# Side-chain changes in a minibinder against a nucleoside hydrolase

Our target was a nucleoside hydrolase from Mediterraneibacter: MVMMGGTIAMRGNVSPMGEANVTGDPEACDKVFLSGMDVTAVGLDVTMKVRLKREHMEWLNRRRSARAAKAVSFLNRALEYYWYGNQMQNYCIDDCPLHDPLAAMYAGTTGILRTETRRARVECEGTYTRGMIVTDLREHPIPGGDIHFAVEADADRAIREFLSAFWEEESNKTV

We began with this 68-residue minibinder: GRRKVILSNPYNENQAIVSLLFAMPKGNDELFEDVRESLGSKGEKIAEILEETEDKDEAFDKILDFLS

Co-folded model of the target and the binder:
């Protein structure tokens, strides 16, 4: 299972320590952590470092395949709206973190992220910490889930992989 | 062995839609279905388009028109 959510070393985005997806239902996320499933969490620790910039879109607009024209048009509109919202919340003017797309790409191309396994729980009670992923780095950690957290990204490769979906001819795919 | 992808998107649907737009040109049907399921009611409408439309290129155009 690959999920988009959380943060273990990066600041939160909806609270000081909480990422939006985990904070939306911390109890559910904690149950997933405790489930015994093989879970990989792709969180803000890497998504905030993989950024789609205007220069990438300018490059793509010149090179996208004819088949991808409608998808790229939608992408340009979605990113304009996202850049406006991101500017208001995060003061990022010229780029957009890839959150959900990065998790999706990792499921197909595991070499774009490096993971580390950490004993973890989700904080469900704290006034300031509800939605925090609590990792225990001590030699004898608390009972919890052993979760694979993305801790490093090959940002250039991830961006090239993302763009390749929109400029390469369909000749490289089965039909 | 397949890694199921779960996207939670109550606050930024555009990120999930962008993930869908990535999966379609790659021809990864399993990734596409995982992302579609994550889109809730929009994902259900996309499934209807796929059921009603046999040609993948035509279905793709209809999905993009719906999302536009």
């Amino acid at each position: 299972m690959v999920m988009m959510g959380g943060t273990i070393a990066m600041r939160g985005n909806v609270s000081p320590m909480g990422e939006a997806n985990v904070t939306g239902d911390p109890e559910a996320c904690d149950k997933v952590f405790l489930s015994g499933m093989d879970v990989t969490a792709v969180g803000l620790d890497v998504t905030m470092k993989v950024r789609l910039k205007r220069e990438h879109m300018e490059w793509l607009n010149r090179r996208r395949s004819a088949r991808a024209a409608k998808a790229v048009s939608f992408l340009n509109r979605a990113l304009e709206y996202y850049w406006y919202g991101n500017q208001m919340q995060n003061y990022c003017i010229d780029d957009c973190p890839l959150h959900d797309p990065l998790a999706a790409m990792y499921a197909g191309t595991t070499g774009i992220l490096r993971t580390e396994t950490r004993r973890a729980r989700v904080e469900c009670e704290g006034t300031y910490t509800r939605g925090m992923i609590v990792t225990d780095l001590r030699e004898h950690p608390i009972p919890g889930g052993d979760i694979h957290f993305a801790v490093e990204a090959d940002a250039d490769r991830a961006i090239r992989e993302f763009l390749s979906a929109f400029w390469e001819e369909e000749s490289n795919k089965t039909v | 062995g397949r890694r199921k992808v779960i996207l939670s998107n109550p606050y930024n649907e555009n990120q999930a839609i962008v993930s869908l737009l990535f999966a379609m040109p790659k021809g990864n049907d399993e990734l596409f279905e995982d992302v579609r399921e994550s889109l809730g009611s929009k994902g259900e409408k996309i499934a209807e388009i796929l059921e009603e439309t046999e040609d993948k290129d035509e279905a793709f155009d209809k999905i993009l028109d719906f999302l536009s």

The binder's opening loop ran along the target's M1–M4 strand, while its first helix lay among target stretches R67–A78, P97–A107 and E161–F166. All the structures and binding effects here, however plausible, were predicted and never measured. Each step altered the incumbent, the best binder up to that point.

## V5L

We started in the opening loop, where binder V5 touched target A104. With leucine there, the modelled interface improved. L5 also reached target V2, A103 and A107, so its extra length probably filled that nonpolar patch better. The change was kept.

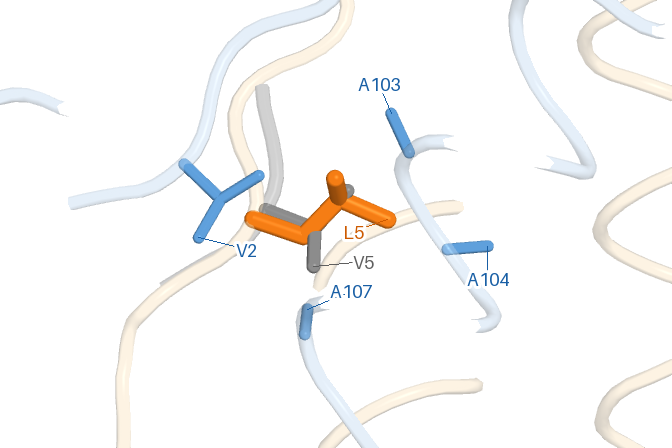
V5L beside target V2, A103, A104 and A107, with the old side chain gray, the new one orange and the target blue. Dashes in these pictures mark polar contacts in a single prediction; a bond that most other predictions lack is treated as absent in the text.

## P25F/S68N

Binder P25, in the first helix, rested on target A165, and the binder's terminal S68 grazed target R77. This pair was computed to be strongly favorable, and both were carried forward. F25 spread across target R67, A68, A71, A165 and F166, while N68 hydrogen-bonded to target R77 and the K70 backbone. A ring bridging two helices was an appealing explanation, though this step could not separate the changes.

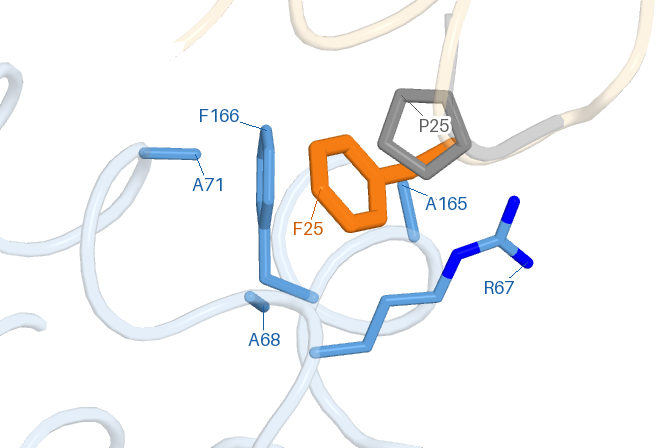
P25F with target R67, A68, A71, A165 and F166.

## L67E

Near the end of the fourth helix, binder L67 only brushed target F74 and R77. The modelled interface deteriorated sharply with glutamate. E67 found no steady partner, and binder D57 lost its salt bridge to target R67. So light an original contact hardly explained the damage; perhaps the leucine supported the binder's own fold.

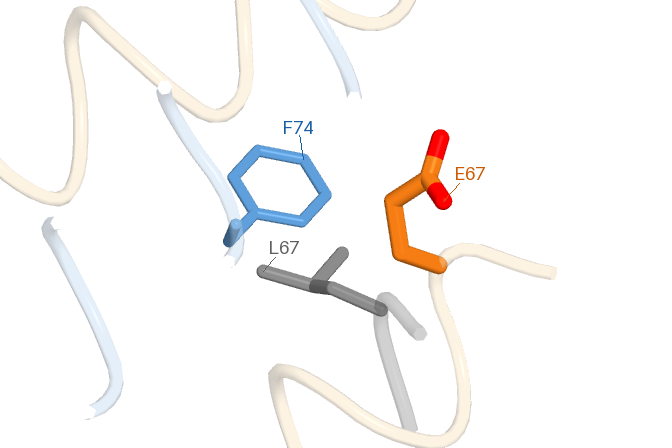
L67E near target F74, with the old binder laid onto the new pose.

## L5V/N68S

Here two positions reverted: binder L5, on the target's V2 and alanine patch, and N68, bonded to target K70 and R77. The prediction hardly moved, and the incumbent stayed. V5 touched only target A104, and S68 lost the hydrogen bonds. This pointed to F25 as the main earlier gain, and suggested that leucine's advantage depended on context.

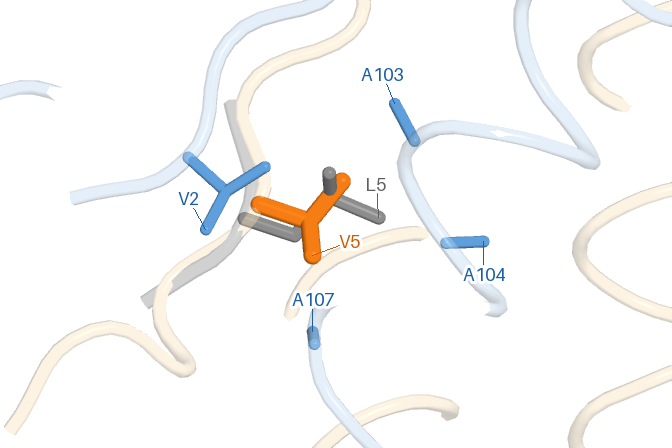
L5V with target V2, A103, A104 and A107.

## Q15R/L31K

Binder Q15, in the first helix, hydrogen-bonded to the target backbone at P97, H99 and D100; L31, in the second, touched target A104. The combination was computed to be very unfavorable. R15 lay against target Y82, H99 and D100 without those bonds, and K31 scarcely reached A104. Either long cation might have been a poor fit.

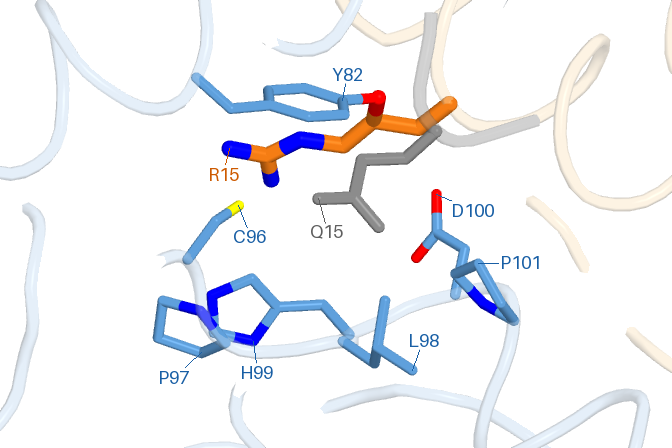
Q15R with target Y82 and C96–P101.

## V18I/F22Y

Along the first helix, binder V18 sat against target F74, L75, P101 and F162, and F22 against target M105, F162 and A165. The modelled interface improved, giving us a new incumbent. I18 kept the same neighbors with slightly more bulk. Y22 preserved the aromatic packing and added a hydrogen bond to target E161, which also regained a salt bridge with binder K26. Either change could have helped.

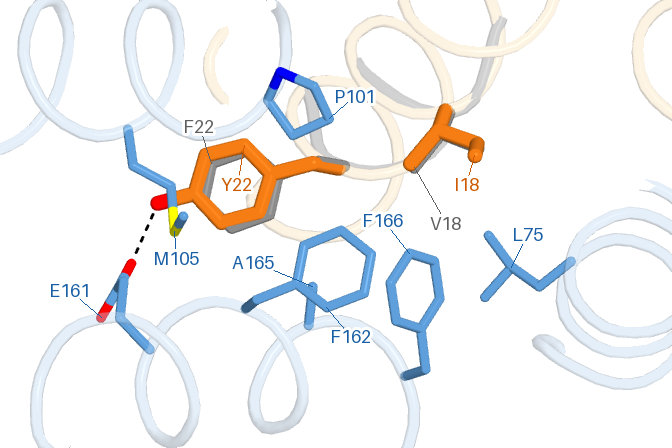
V18I/F22Y with target L75, P101, M105, E161, F162, A165 and F166.

## L64F

Binder L64, in the fourth helix, leaned on target K70 and A71. Phenylalanine was computed to be unfavorable. It traded target A71 for F74, and target K70 lost its bonds to binder D65 and N68. The ring may have fitted this edge less well than leucine did.

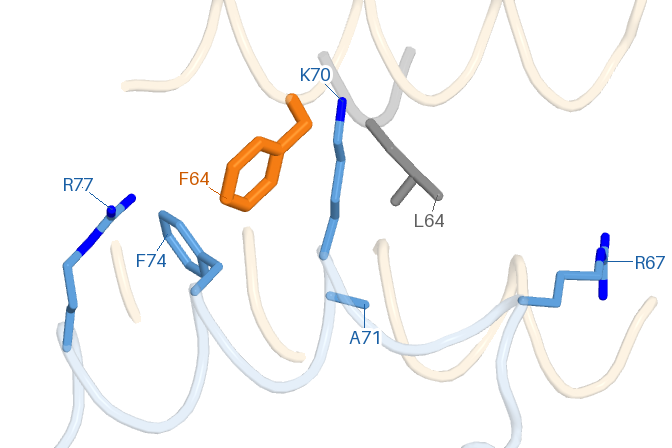
L64F with target R67, K70, A71, F74 and R77.

## I6F/Q15K

Binder I6 touched target M1 and paired its backbone with target V2, while Q15 held the target backbone around H99. After both changed, the modelled interface deteriorated. F6 kept isoleucine's contacts, but K15 hydrogen-bonded only to target P97, and binder A16 and S19 lost their bonds to target D100. That made lysine the likelier cause.

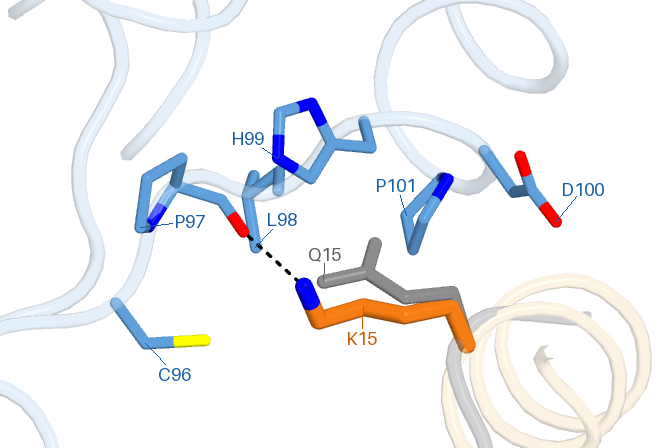
Q15K with target C96–P101.

## S19L/Y22K

In the first helix, binder S19 hydrogen-bonded to the target's D100 backbone, and Y22 engaged target M105, E161, F162 and A165. Replacing both was computed to be highly unfavorable. L19 touched target D100, P101 and A104 but could offer no side-chain hydrogen bond. K22 gave up target M105 and E161 while reaching F166 and the V175 backbone. The new contacts apparently could not replace the hydroxyl and ring.

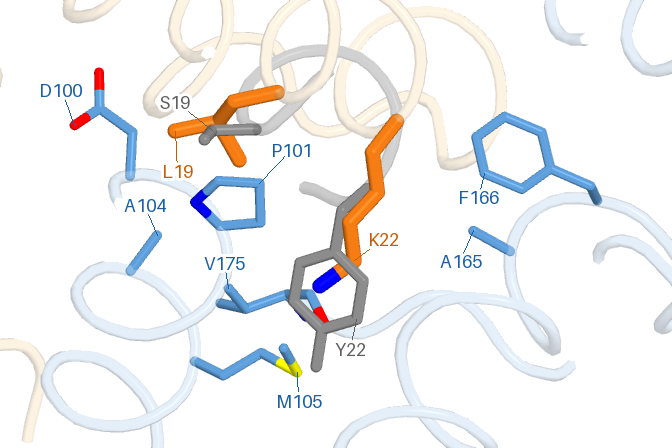
S19L/Y22K with target D100, P101, A104, M105, A165, F166 and V175.

## N14S/S19K

This step changed S19, with its bond to target D100, and binder N14, which touched target A78 from the same helix. The modelled interface deteriorated greatly. The binder shifted, S14 made only glancing contact, and K19 lay against target D100, P101 and A104 without serine's bond. Even beside an aspartate, lysine may have been too large.

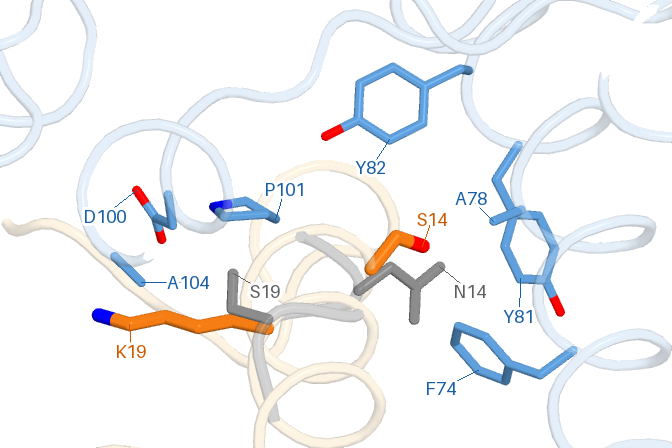
N14S/S19K with target F74, A78, Y81, Y82, D100, P101 and A104.

## Q15G/L21F

Now binder Q15 gave up its side chain, the partner of target P97, H99 and D100, while L21, facing target A71, F74 and F166, became aromatic. The computed effect was roughly neutral, so the incumbent remained. G15 was barely in contact, and F21 kept leucine's neighbors. Unless F21 compensated, glutamine's bonds were dispensable, and any earlier trouble at this position more likely came from introducing a long cation.

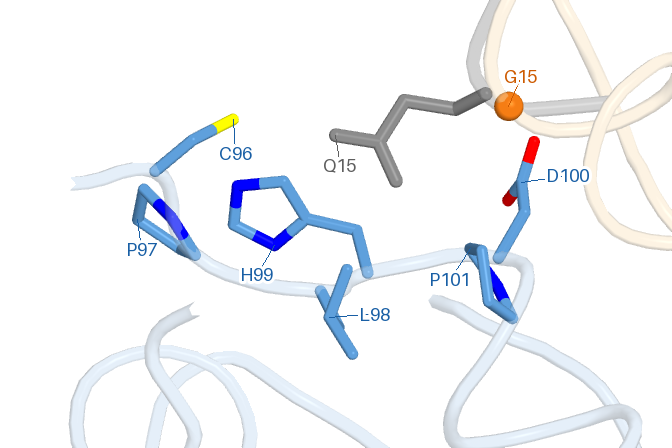
Q15G with target C96–P101.

## S19T/F25S

Binder S19 bonded to target D100, and F25 spanned the target helices carrying A71 and F166. Changing them was computed to be unfavorable. T19 retained a hydroxyl but lost the bond, and S25 kept only target A165 and F166. Both losses plausibly contributed.

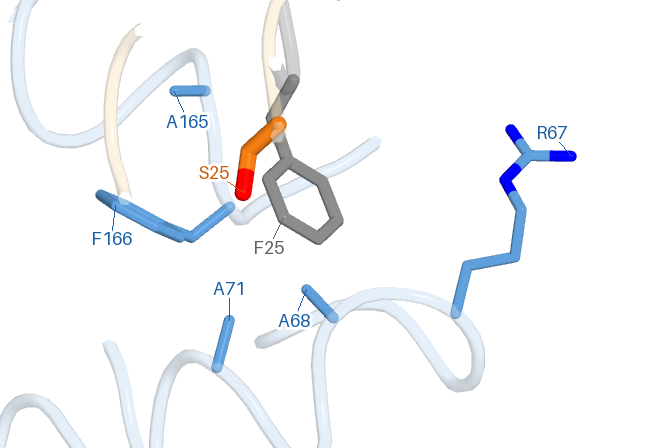
F25S with target R67, A68, A71, A165 and F166.

## N14Q/L64Q

Binder N14 met target A78, and L64 met target K70 and A71. With glutamine at both, the modelled interface deteriorated severely. Q14 only skimmed target Y81, while Q64 moved onto target F74. Like F64, it left target A71, hinting that leucine's fit mattered, though position 14 could share the blame.

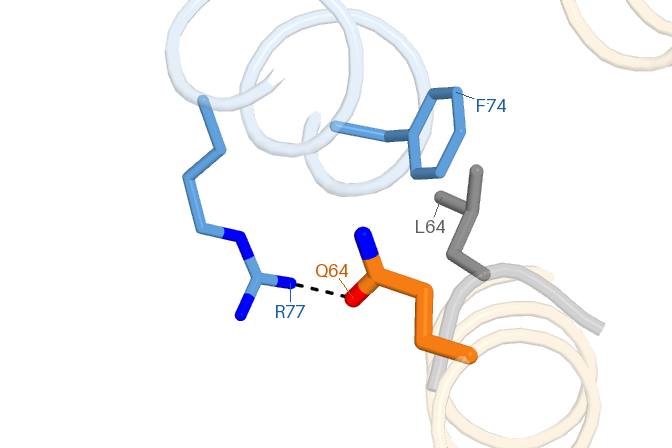
L64Q with target F74 and R77, the old binder laid onto the new pose.

## L7K/K26N

Binder L7, in the opening loop, touched target D100. K26, ending the first helix, formed a salt bridge with target E161 and a hydrogen bond with S164. The pair was computed to be unfavorable. K7 had no lasting target contact, and the shorter, neutral N26 lost both polar links. Either loss might account for the result.

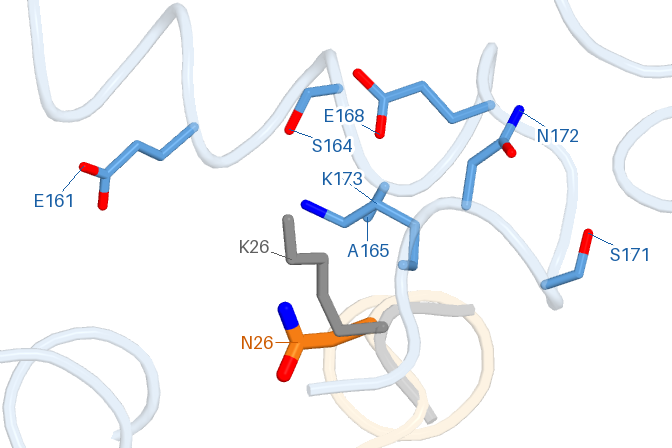
K26N with target E161, S164, A165, E168 and S171–K173.

## N68S

Binder N68, bonded to target K70 and R77, reverted on its own. The modelled interface was about as good as before, and the incumbent stood. S68 barely met either residue, so those terminal bonds seemed to add little, supporting F25 as the source of their joint gain.

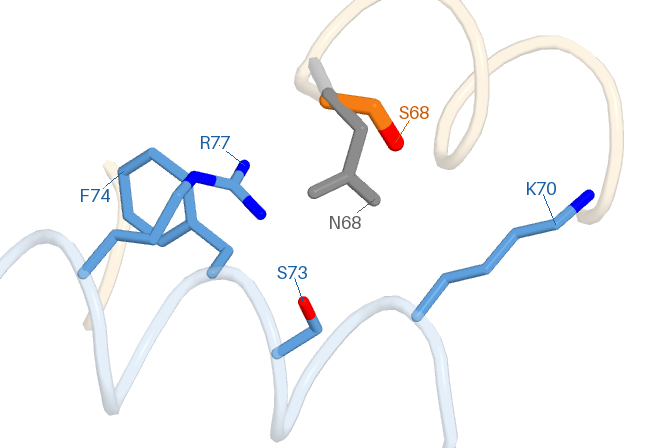
N68S with target K70, S73, F74 and R77.

## What the target wanted

The best design carried V5L/V18I/F22Y/P25F/S68N and had a confidently predicted interface, computed to be far better than the starting one: GRRKLILSNPYNENQAIISLLYAMFKGNDELFEDVRESLGSKGEKIAEILEETEDKDEAFDKILDFLN

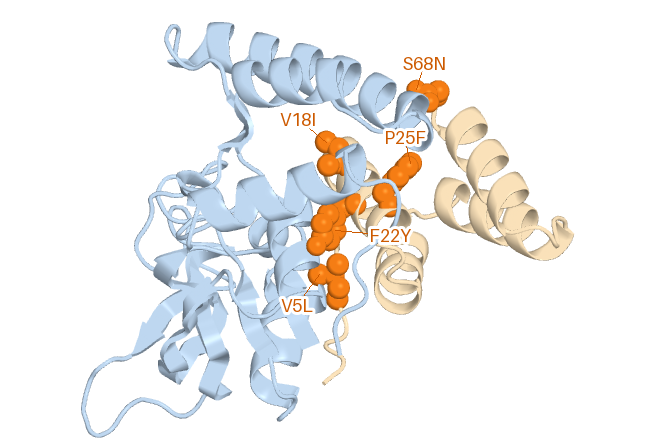
The final complex, with the target pale blue, the binder pale orange and side chains differing from the start as orange spheres.

The predictions favored a first helix with an aromatic ring at binder position 25, bridging target A71 and F166. They also favored I18 with Y22, nonpolar bulk around target F162 with a hydroxyl reaching E161. Small S19 against target D100 and positive K26 beside target E161 looked worth keeping, as did N14 and L7, although all were changed only in pairs.

At the binder's edges, the predictions preferred leucine at 64 and 67, and less consistently at 5. Position 68 accepted serine or asparagine, and G15 with F21 was tolerated. They argued against long cations at 15, larger residues at 19, losing the rings at 22 or 25, phenylalanine at 64 and glutamate at 67.